# A minibinder against Methanobrevibacter Cas6

Target, the CRISPR-associated endonuclease Cas6 from Methanobrevibacter: MDHTHYSIEEKIIREKEVDVNTSNEEYHYKFITPWLALNTQNFKKYNNLDDWKEKKLFLNKILIGNILSMAKGLGIIVNRRIYVKTHLEPVSVNYKSVKMLGFTGEFKVRFKIPDYFGFGKGVSQGFGSVKQIIDEE

Starting binder, 83 residues: EKKIRYSLAQIIAIIRHLIGLFRNLQKEKKKEKHLSENAKFVYKELKKQLKSFLKYLKKKPKNSNDKEIKKLIAILEKLLKSQ

Co-folded model of the target and the binder:
Amino acid sequence: MDHTHYSIEEKIIREKEVDVNTSNEEYHYKFITPWLALNTQNFKKYNNLDDWKEKKLFLNKILIGNILSMAKGLGIIVNRRIYVKTHLEPVSVNYKSVKMLGFTGEFKVRFKIPDYFGFGKGVSQGFGSVKQIIDEE
Amino acid sequence: EKKIRYSLAQIIAIIRHLIGLFRNLQKEKKKEKHLSENAKFVYKELKKQLKSFLKYLKKKPKNSNDKEIKKLIAILEKLLKSQ
């Protein structure tokens, strides 16, 4: 299992001010590459769910976990519960010559994610990257 | 109204994460002599983002966090030069 090589910088001096990344502002993101959300165990659980609403809630839980892991890696203090609103579609992708279930689509969250951060399996192969959608209004 | 800002320490951590991702994509490109379409897209976009961060870091006043900033500038210059 690959680790990113940025982990040794987690000890960088952090500001002691209130972390505004967990404010009430809602941010809109898309997966610009498919999100390989499911490890072997979670794939089994996902497939045992009968209802697409249950599958969606399961994916929401996984995405929240991915975001919290990113926050921990960035030294961001999370002082509120994180919720996501997702609109995802399953897609079949090839990962290291194996067909896997991935997900494309969009989500909203009250947490600012840096552009091009990757979530899930295969980040080093370009999977699971996100980009903020700027709403024109 | 107040804009959301990352602290300087958080910006540094973000840049290091993205450097790590870019290095991994470079390794994959070198080993495979190509990248998948997903990886090509991320590589291209990430390269643009890292160039923007380099420009940003060079404009920072030199008296705050100078040691870490100088290290990141050197890493980015080497990384982006090696294509």

The site consisted mostly of target loops. The binder's N-terminal loop lay near target V20 and K112, helix 1 ran across target L74, P114, F117 and V123, and helix 2 faced target I32, T33, Y116 and G126. All structures and binding effects here were computed, and none was measured. Each design was built on, and compared with, the incumbent, the best design up to that point.

## The N-terminal loop and the helix faces

When introduced into the binder, Y6->W improved predicted binding. The tyrosine had rested on target N21, K112 and P114 and hydrogen-bonded to the K112 backbone. In a shifted pose, tryptophan gave up that bond and traded N21 for V20, suggesting that a broad nonpolar ring mattered more than the hydroxyl. This design became the incumbent.

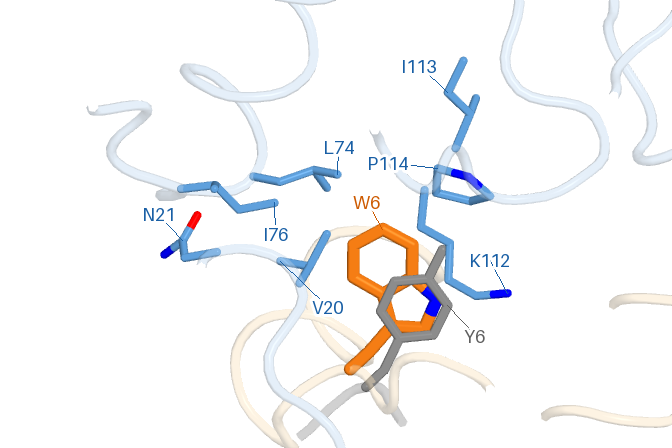
Y6->W near target V20, K112 and P114, with the old side chain gray, the new one orange and target residues blue. Dashes in these pictures mark polar contacts in a single prediction; some don't hold up in repeat predictions, and the text doesn't count them.

Q10->W/F41->Y came out weaker than the incumbent in the prediction. W10 leaned on target L74 and I76, which the glutamine had only grazed, while Y41 kept phenylalanine's contact with target I32. The pose shifted and binder I4 left target S23. Neither mutation could be blamed individually.

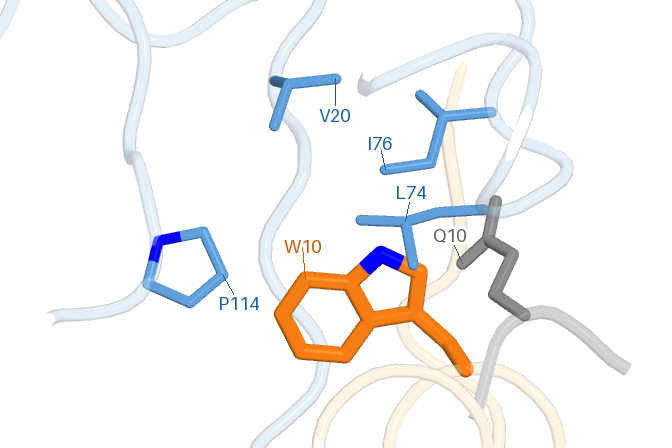
Q10->W beside target V20, L74, I76 and P114.

Applied to the incumbent, K3->F/I4->N was predicted to be neutral. K3 had brushed target V18, and I4 had lain against target V20, S23 and K112. Neither replacement made lasting contact, and binder W6 lost V20, so these peripheral contacts appeared dispensable.

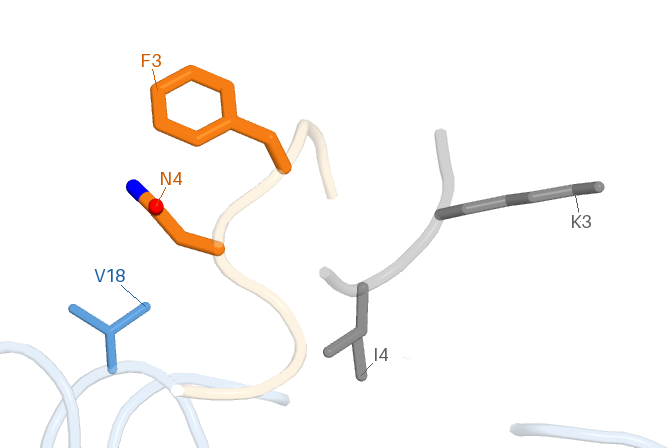
K3->F/I4->N near target V18, with the old binder laid onto the new pose.

With I14->D/E45->K, predicted affinity fell steeply, and the binder could no longer be placed reliably. I14 had sat on target L74 and P114, and E45 had hydrogen-bonded to target Y116. Putting a charge on a nonpolar patch and reversing the charge of a hydrogen-bond acceptor were both plausible causes.

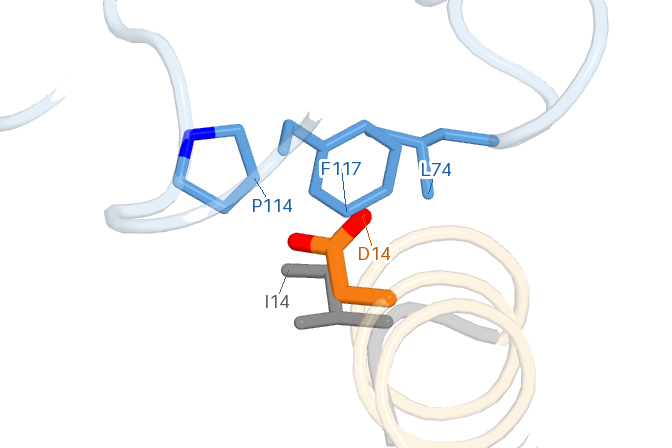
I14->D by target L74, P114 and F117, with the variant laid onto the earlier pose.

## Around target T33 and V123

The predicted consequence of F41->I was greatly strengthened binding. Position 41, in helix 2, switched from target I32 to T33, and binder N24 gained a hydrogen bond to target S124. The smaller, branched side chain may have let both helices seat better. This design became the incumbent.

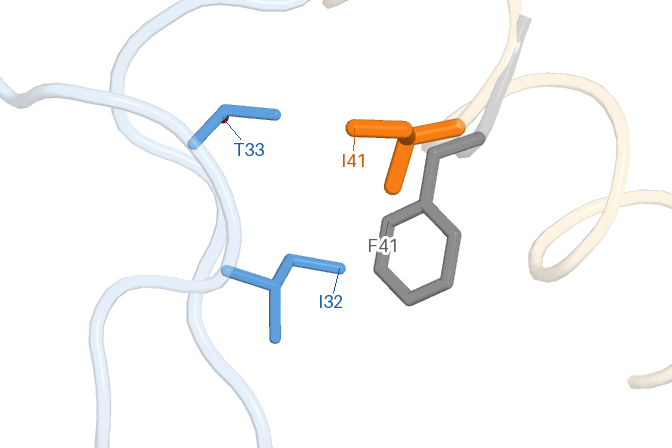
F41->I next to target I32 and T33.

According to the prediction, L21->V/L76->I made the binder worse at holding the target. Valine scarcely reached target V123, leucine's partner, while binder position 76, in helix 3, had no stable contact either way. As the pose shifted, binder L25 met target Q125, but binder I14 and L18 lost target F117. The shortening at 21 was the likelier cause.

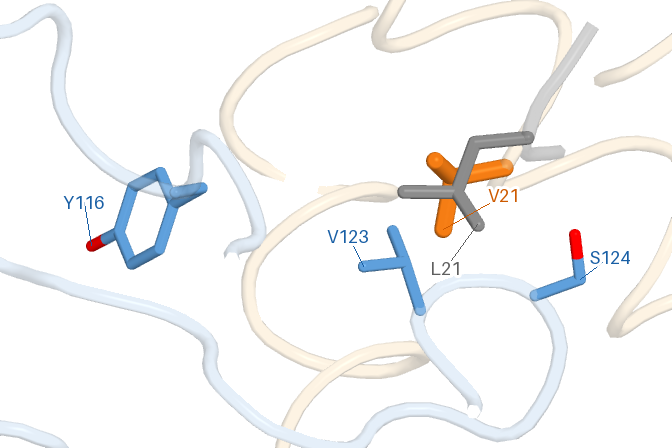
L21->V near target Y116, V123 and S124.

Introducing V42->I impaired modelled binding. Valine had sat against target G126; isoleucine also reached target I32, T33 and S129. The wider contact did not pay, perhaps because extra bulk crowded a close approach to the glycine.

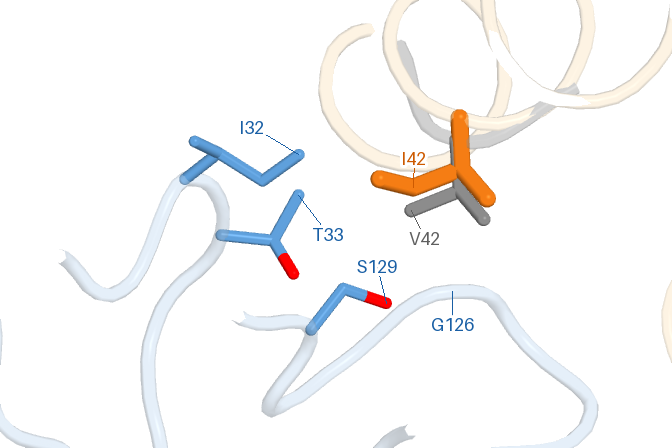
V42->I among target I32, T33, G126 and S129.

Against the incumbent, L8->R/V42->P was predicted to be far weaker. R8 lost leucine's faint contact with target E17. The binder adopted a different pose, with P42 leaving target G126 for I32, Y116 and K131. Proline lacks the backbone NH a helix needs and may have distorted helix 2, though its effect was not isolated.

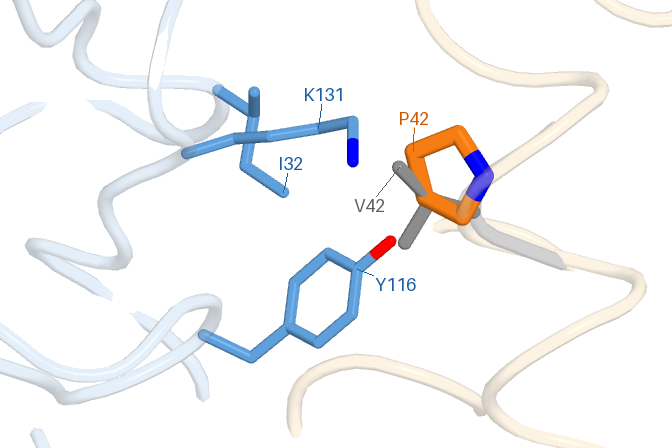
V42->P with target I32, Y116 and K131, the old binder laid onto the new pose.

L21->I/E28->Y was predicted to be neutral for binding. Isoleucine kept leucine's contact with target V123. Y28 settled on target Q125, which the glutamate had hardly reached, and binder L25 joined it. The added packing brought no net benefit, and the incumbent stayed.

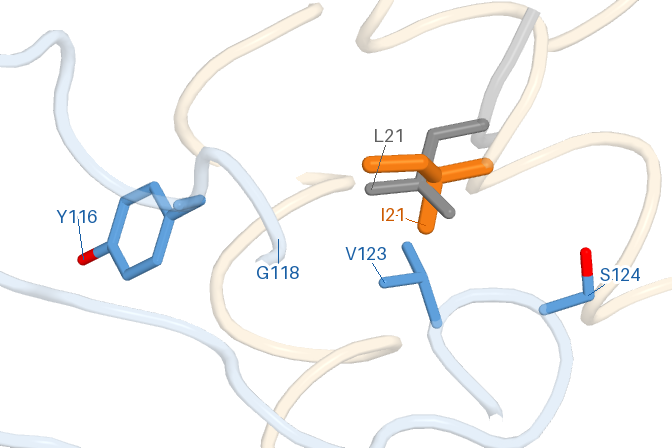
L21->I near target Y116, G118, V123 and S124.

## The P114–F117 patch and its surroundings

With I14->Y/L21->M, computed affinity dropped sharply. Y14 kept target P114 and hydrogen-bonded to the target's D115 backbone, but lost L74 and F117; M21 still met target V123. In the shifted pose, binder W6 exchanged target K112 for L74 and binder Q10 bonded to the target's G75 backbone, while binder L18 and N24 lost their target partners, F117 and S124. An oversized ring at 14 was the likelier culprit.

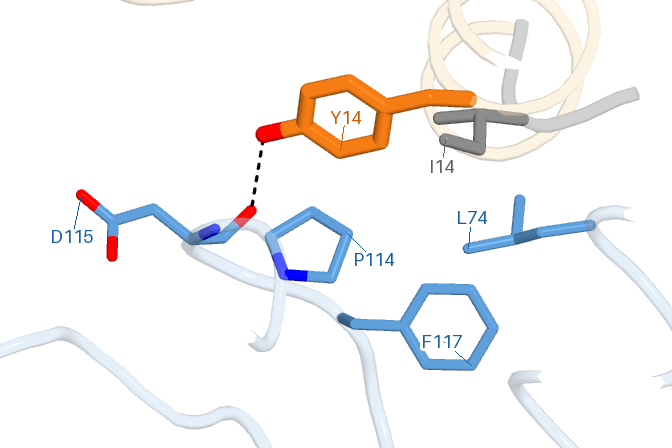
I14->Y among target L74, P114, D115 and F117.

H17->L/N38->I resulted in much weaker predicted binding. L17 added target L74 to histidine's contact with F117, and I38 spread from target T33 onto P34, G126 and F127. However, the pose shifted and binder I14 and L18 came off F117. One or both hydrophobic replacements may have gained local contact at the expense of the overall fit.

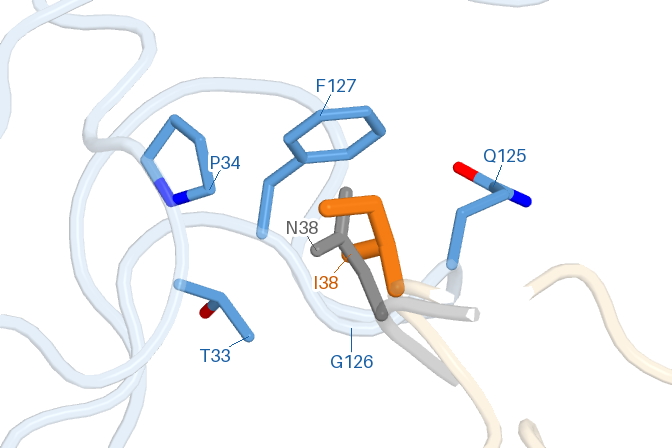
N38->I beside target T33, P34, Q125, G126 and F127.

In the prediction, Q49->E left the binder no better or worse at holding the target. Glutamate kept the contact with target Y116 but lay near the like charge of target D115, and binder I4 lost target V20. Solvent may have screened the repulsion.

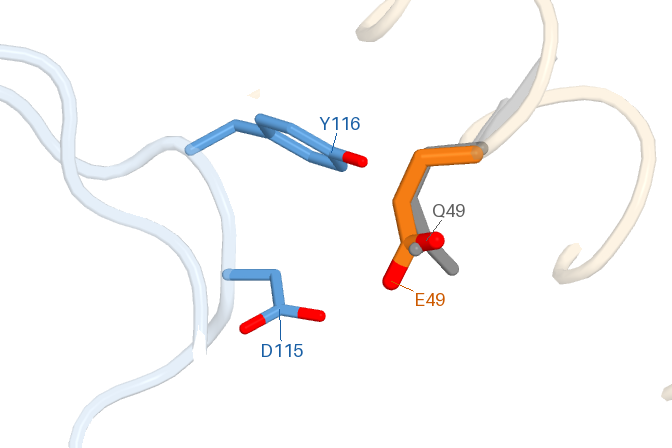
Q49->E next to target D115 and Y116.

When introduced alone, I14->V severely impaired predicted binding. Valine retained target L74 and P114 but not F117. The pose shifted, separating binder L18 from target F117, binder W6 from target V20 and binder I4 from target S23. Such a cost for one methyl group suggested that isoleucine's exact shape positioned helix 1.

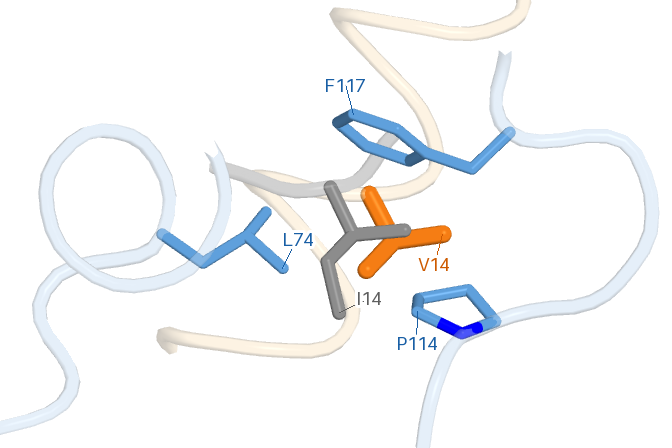
I14->V against target L74, P114 and F117.

R5->A was equivalent to the incumbent in the prediction. Arginine had lain against target E17, whereas alanine only skimmed target V18 and V20, and binder I4 lost target S23. The arginine apparently contributed little, despite its acidic neighbor.

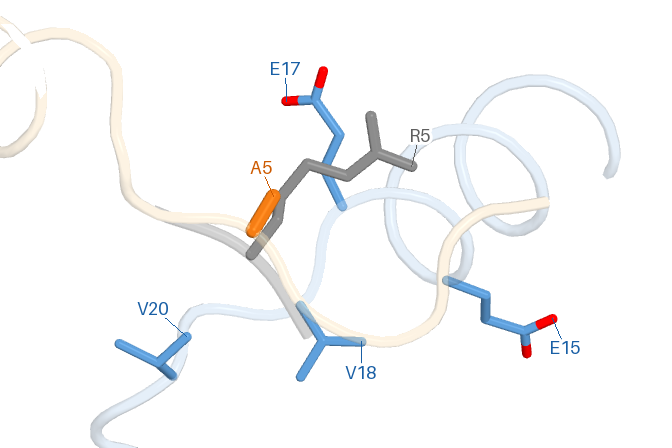
R5->A near target E15, E17, V18 and V20.

## Nonpolar contacts across the site

Applied by itself, L21->V was predicted to be detrimental. Valine again all but lost target V123, and the same shift brought binder L25 onto target Q125 and took binder I14 and L18 off target F117. This mutation was therefore enough to explain the earlier loss alongside L76->I, probably through insufficient reach.

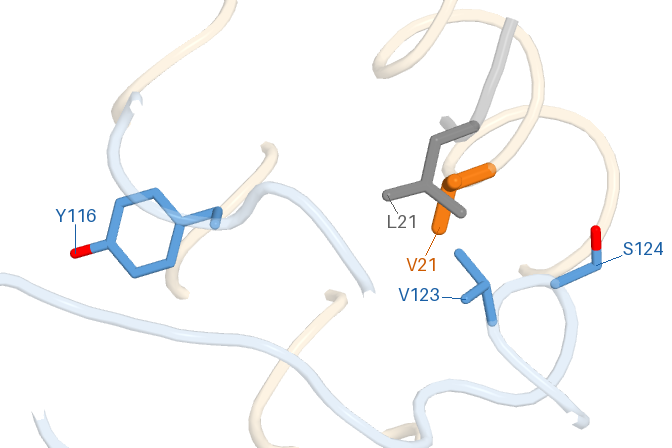
L21->V alone, near target Y116, V123 and S124.

With E1->Q/W6->R, expected affinity fell. Q1 lost a marginal contact with target R14. W6 had covered target V20, I76, K112, I113 and P114, whereas arginine offered only a hydrogen bond to the K112 backbone. The pose shifted, moving binder I4 from target V20 to N21. Losing the ring was the probable cause, consistent with the earlier gain from tryptophan.

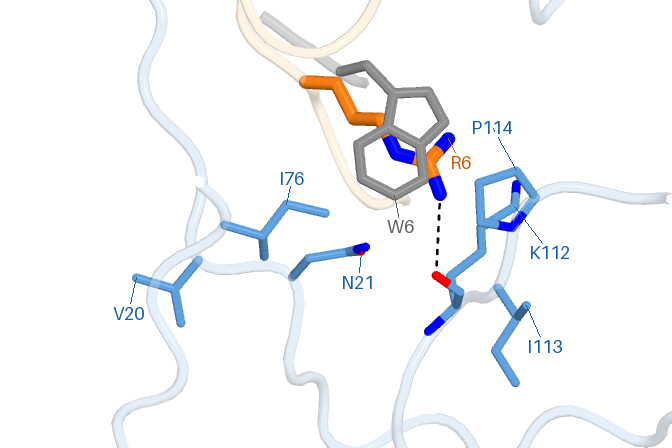
W6->R among target V20, N21, I76, K112, I113 and P114.

The modelled consequence of I41->Y was greatly weakened binding. Tyrosine went from target T33 to I32, where phenylalanine had been, and binder N24 lost its hydrogen bond to target S124. This mirrored F41->I and supported the inference that an aromatic ring here hindered seating.

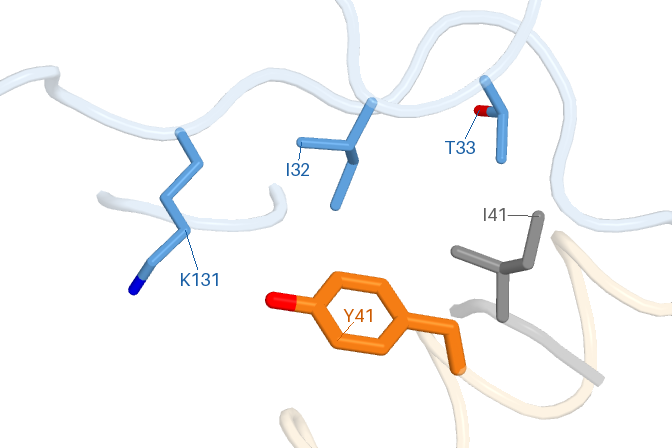
I41->Y beside target I32, T33 and K131.

According to the prediction, L18->F/A39->G made the binder better at holding the target. L18 had met only target F117; phenylalanine also covered P114 and Y116. A39 had grazed target Q125 and G126, and glycine formed a backbone-to-backbone hydrogen bond with Q125, perhaps because removing the methyl allowed a closer approach. Binder S36 and Q49 gained hydrogen bonds to the target backbone at Q125 and D115 respectively, and binder E28 packed against Q125, while binder I14 lost target F117 and binder I4 lost target S23. The credit could not be divided between the mutations, and both were kept.

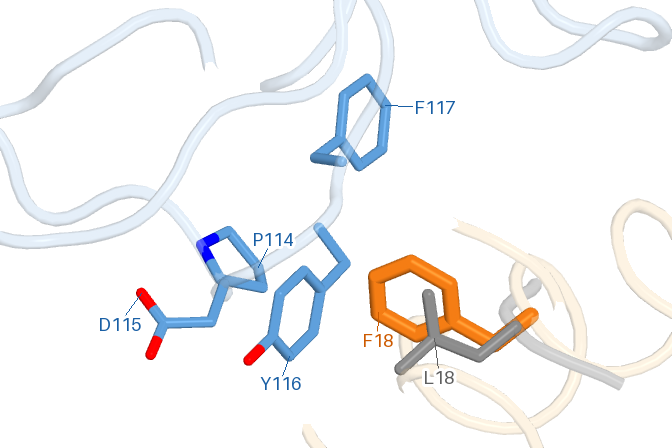
L18->F against target P114, D115, Y116 and F117.

## What the site favored

The best design carried Y6->W/L18->F/A39->G/F41->I and was predicted to bind far better than the start, with a confidently modelled interface.

Final binder: EKKIRWSLAQIIAIIRHFIGLFRNLQKEKKKEKHLSENGKIVYKELKKQLKSFLKYLKKKPKNSNDKEIKKLIAILEKLLKSQ

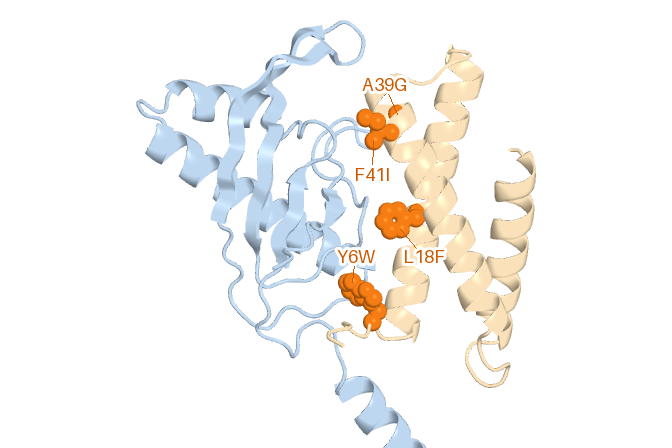
The final complex, with the target pale blue, the binder pale orange and side chains that differ from the start as orange spheres.

The predictions favored closely fitted nonpolar side chains on the binder: tryptophan at 6 over target V20, I76, K112 and P114; isoleucine at 14 on target L74 and P114; a leucine-sized residue at 21 reaching target V123; isoleucine at 41 on target T33; and valine at 42 against target G126. Phenylalanine at 18 and glycine at 39 were favored as a pair.

Hydrogen bonds surrounded this packing, from binder N24 to target S124, binder E28, S36 and G39 to target Q125, binder E45 to target Y116, and binder Q49 to target D115, though their individual worth was not established. Binder positions 3 to 5 and 49 tolerated the changes tried.

The predictions argued against valine at 14 or 21, aromatic rings at 41 and extra bulk at 42. On evidence from paired mutations only, they also discouraged arginine at 6, charge or a ring at 14, proline at 42, and making H17 and N38 hydrophobic together. Added contact alone was a poor guide, and several unfavorable designs shared a shifted pose that pulled binder position 18 off target F117.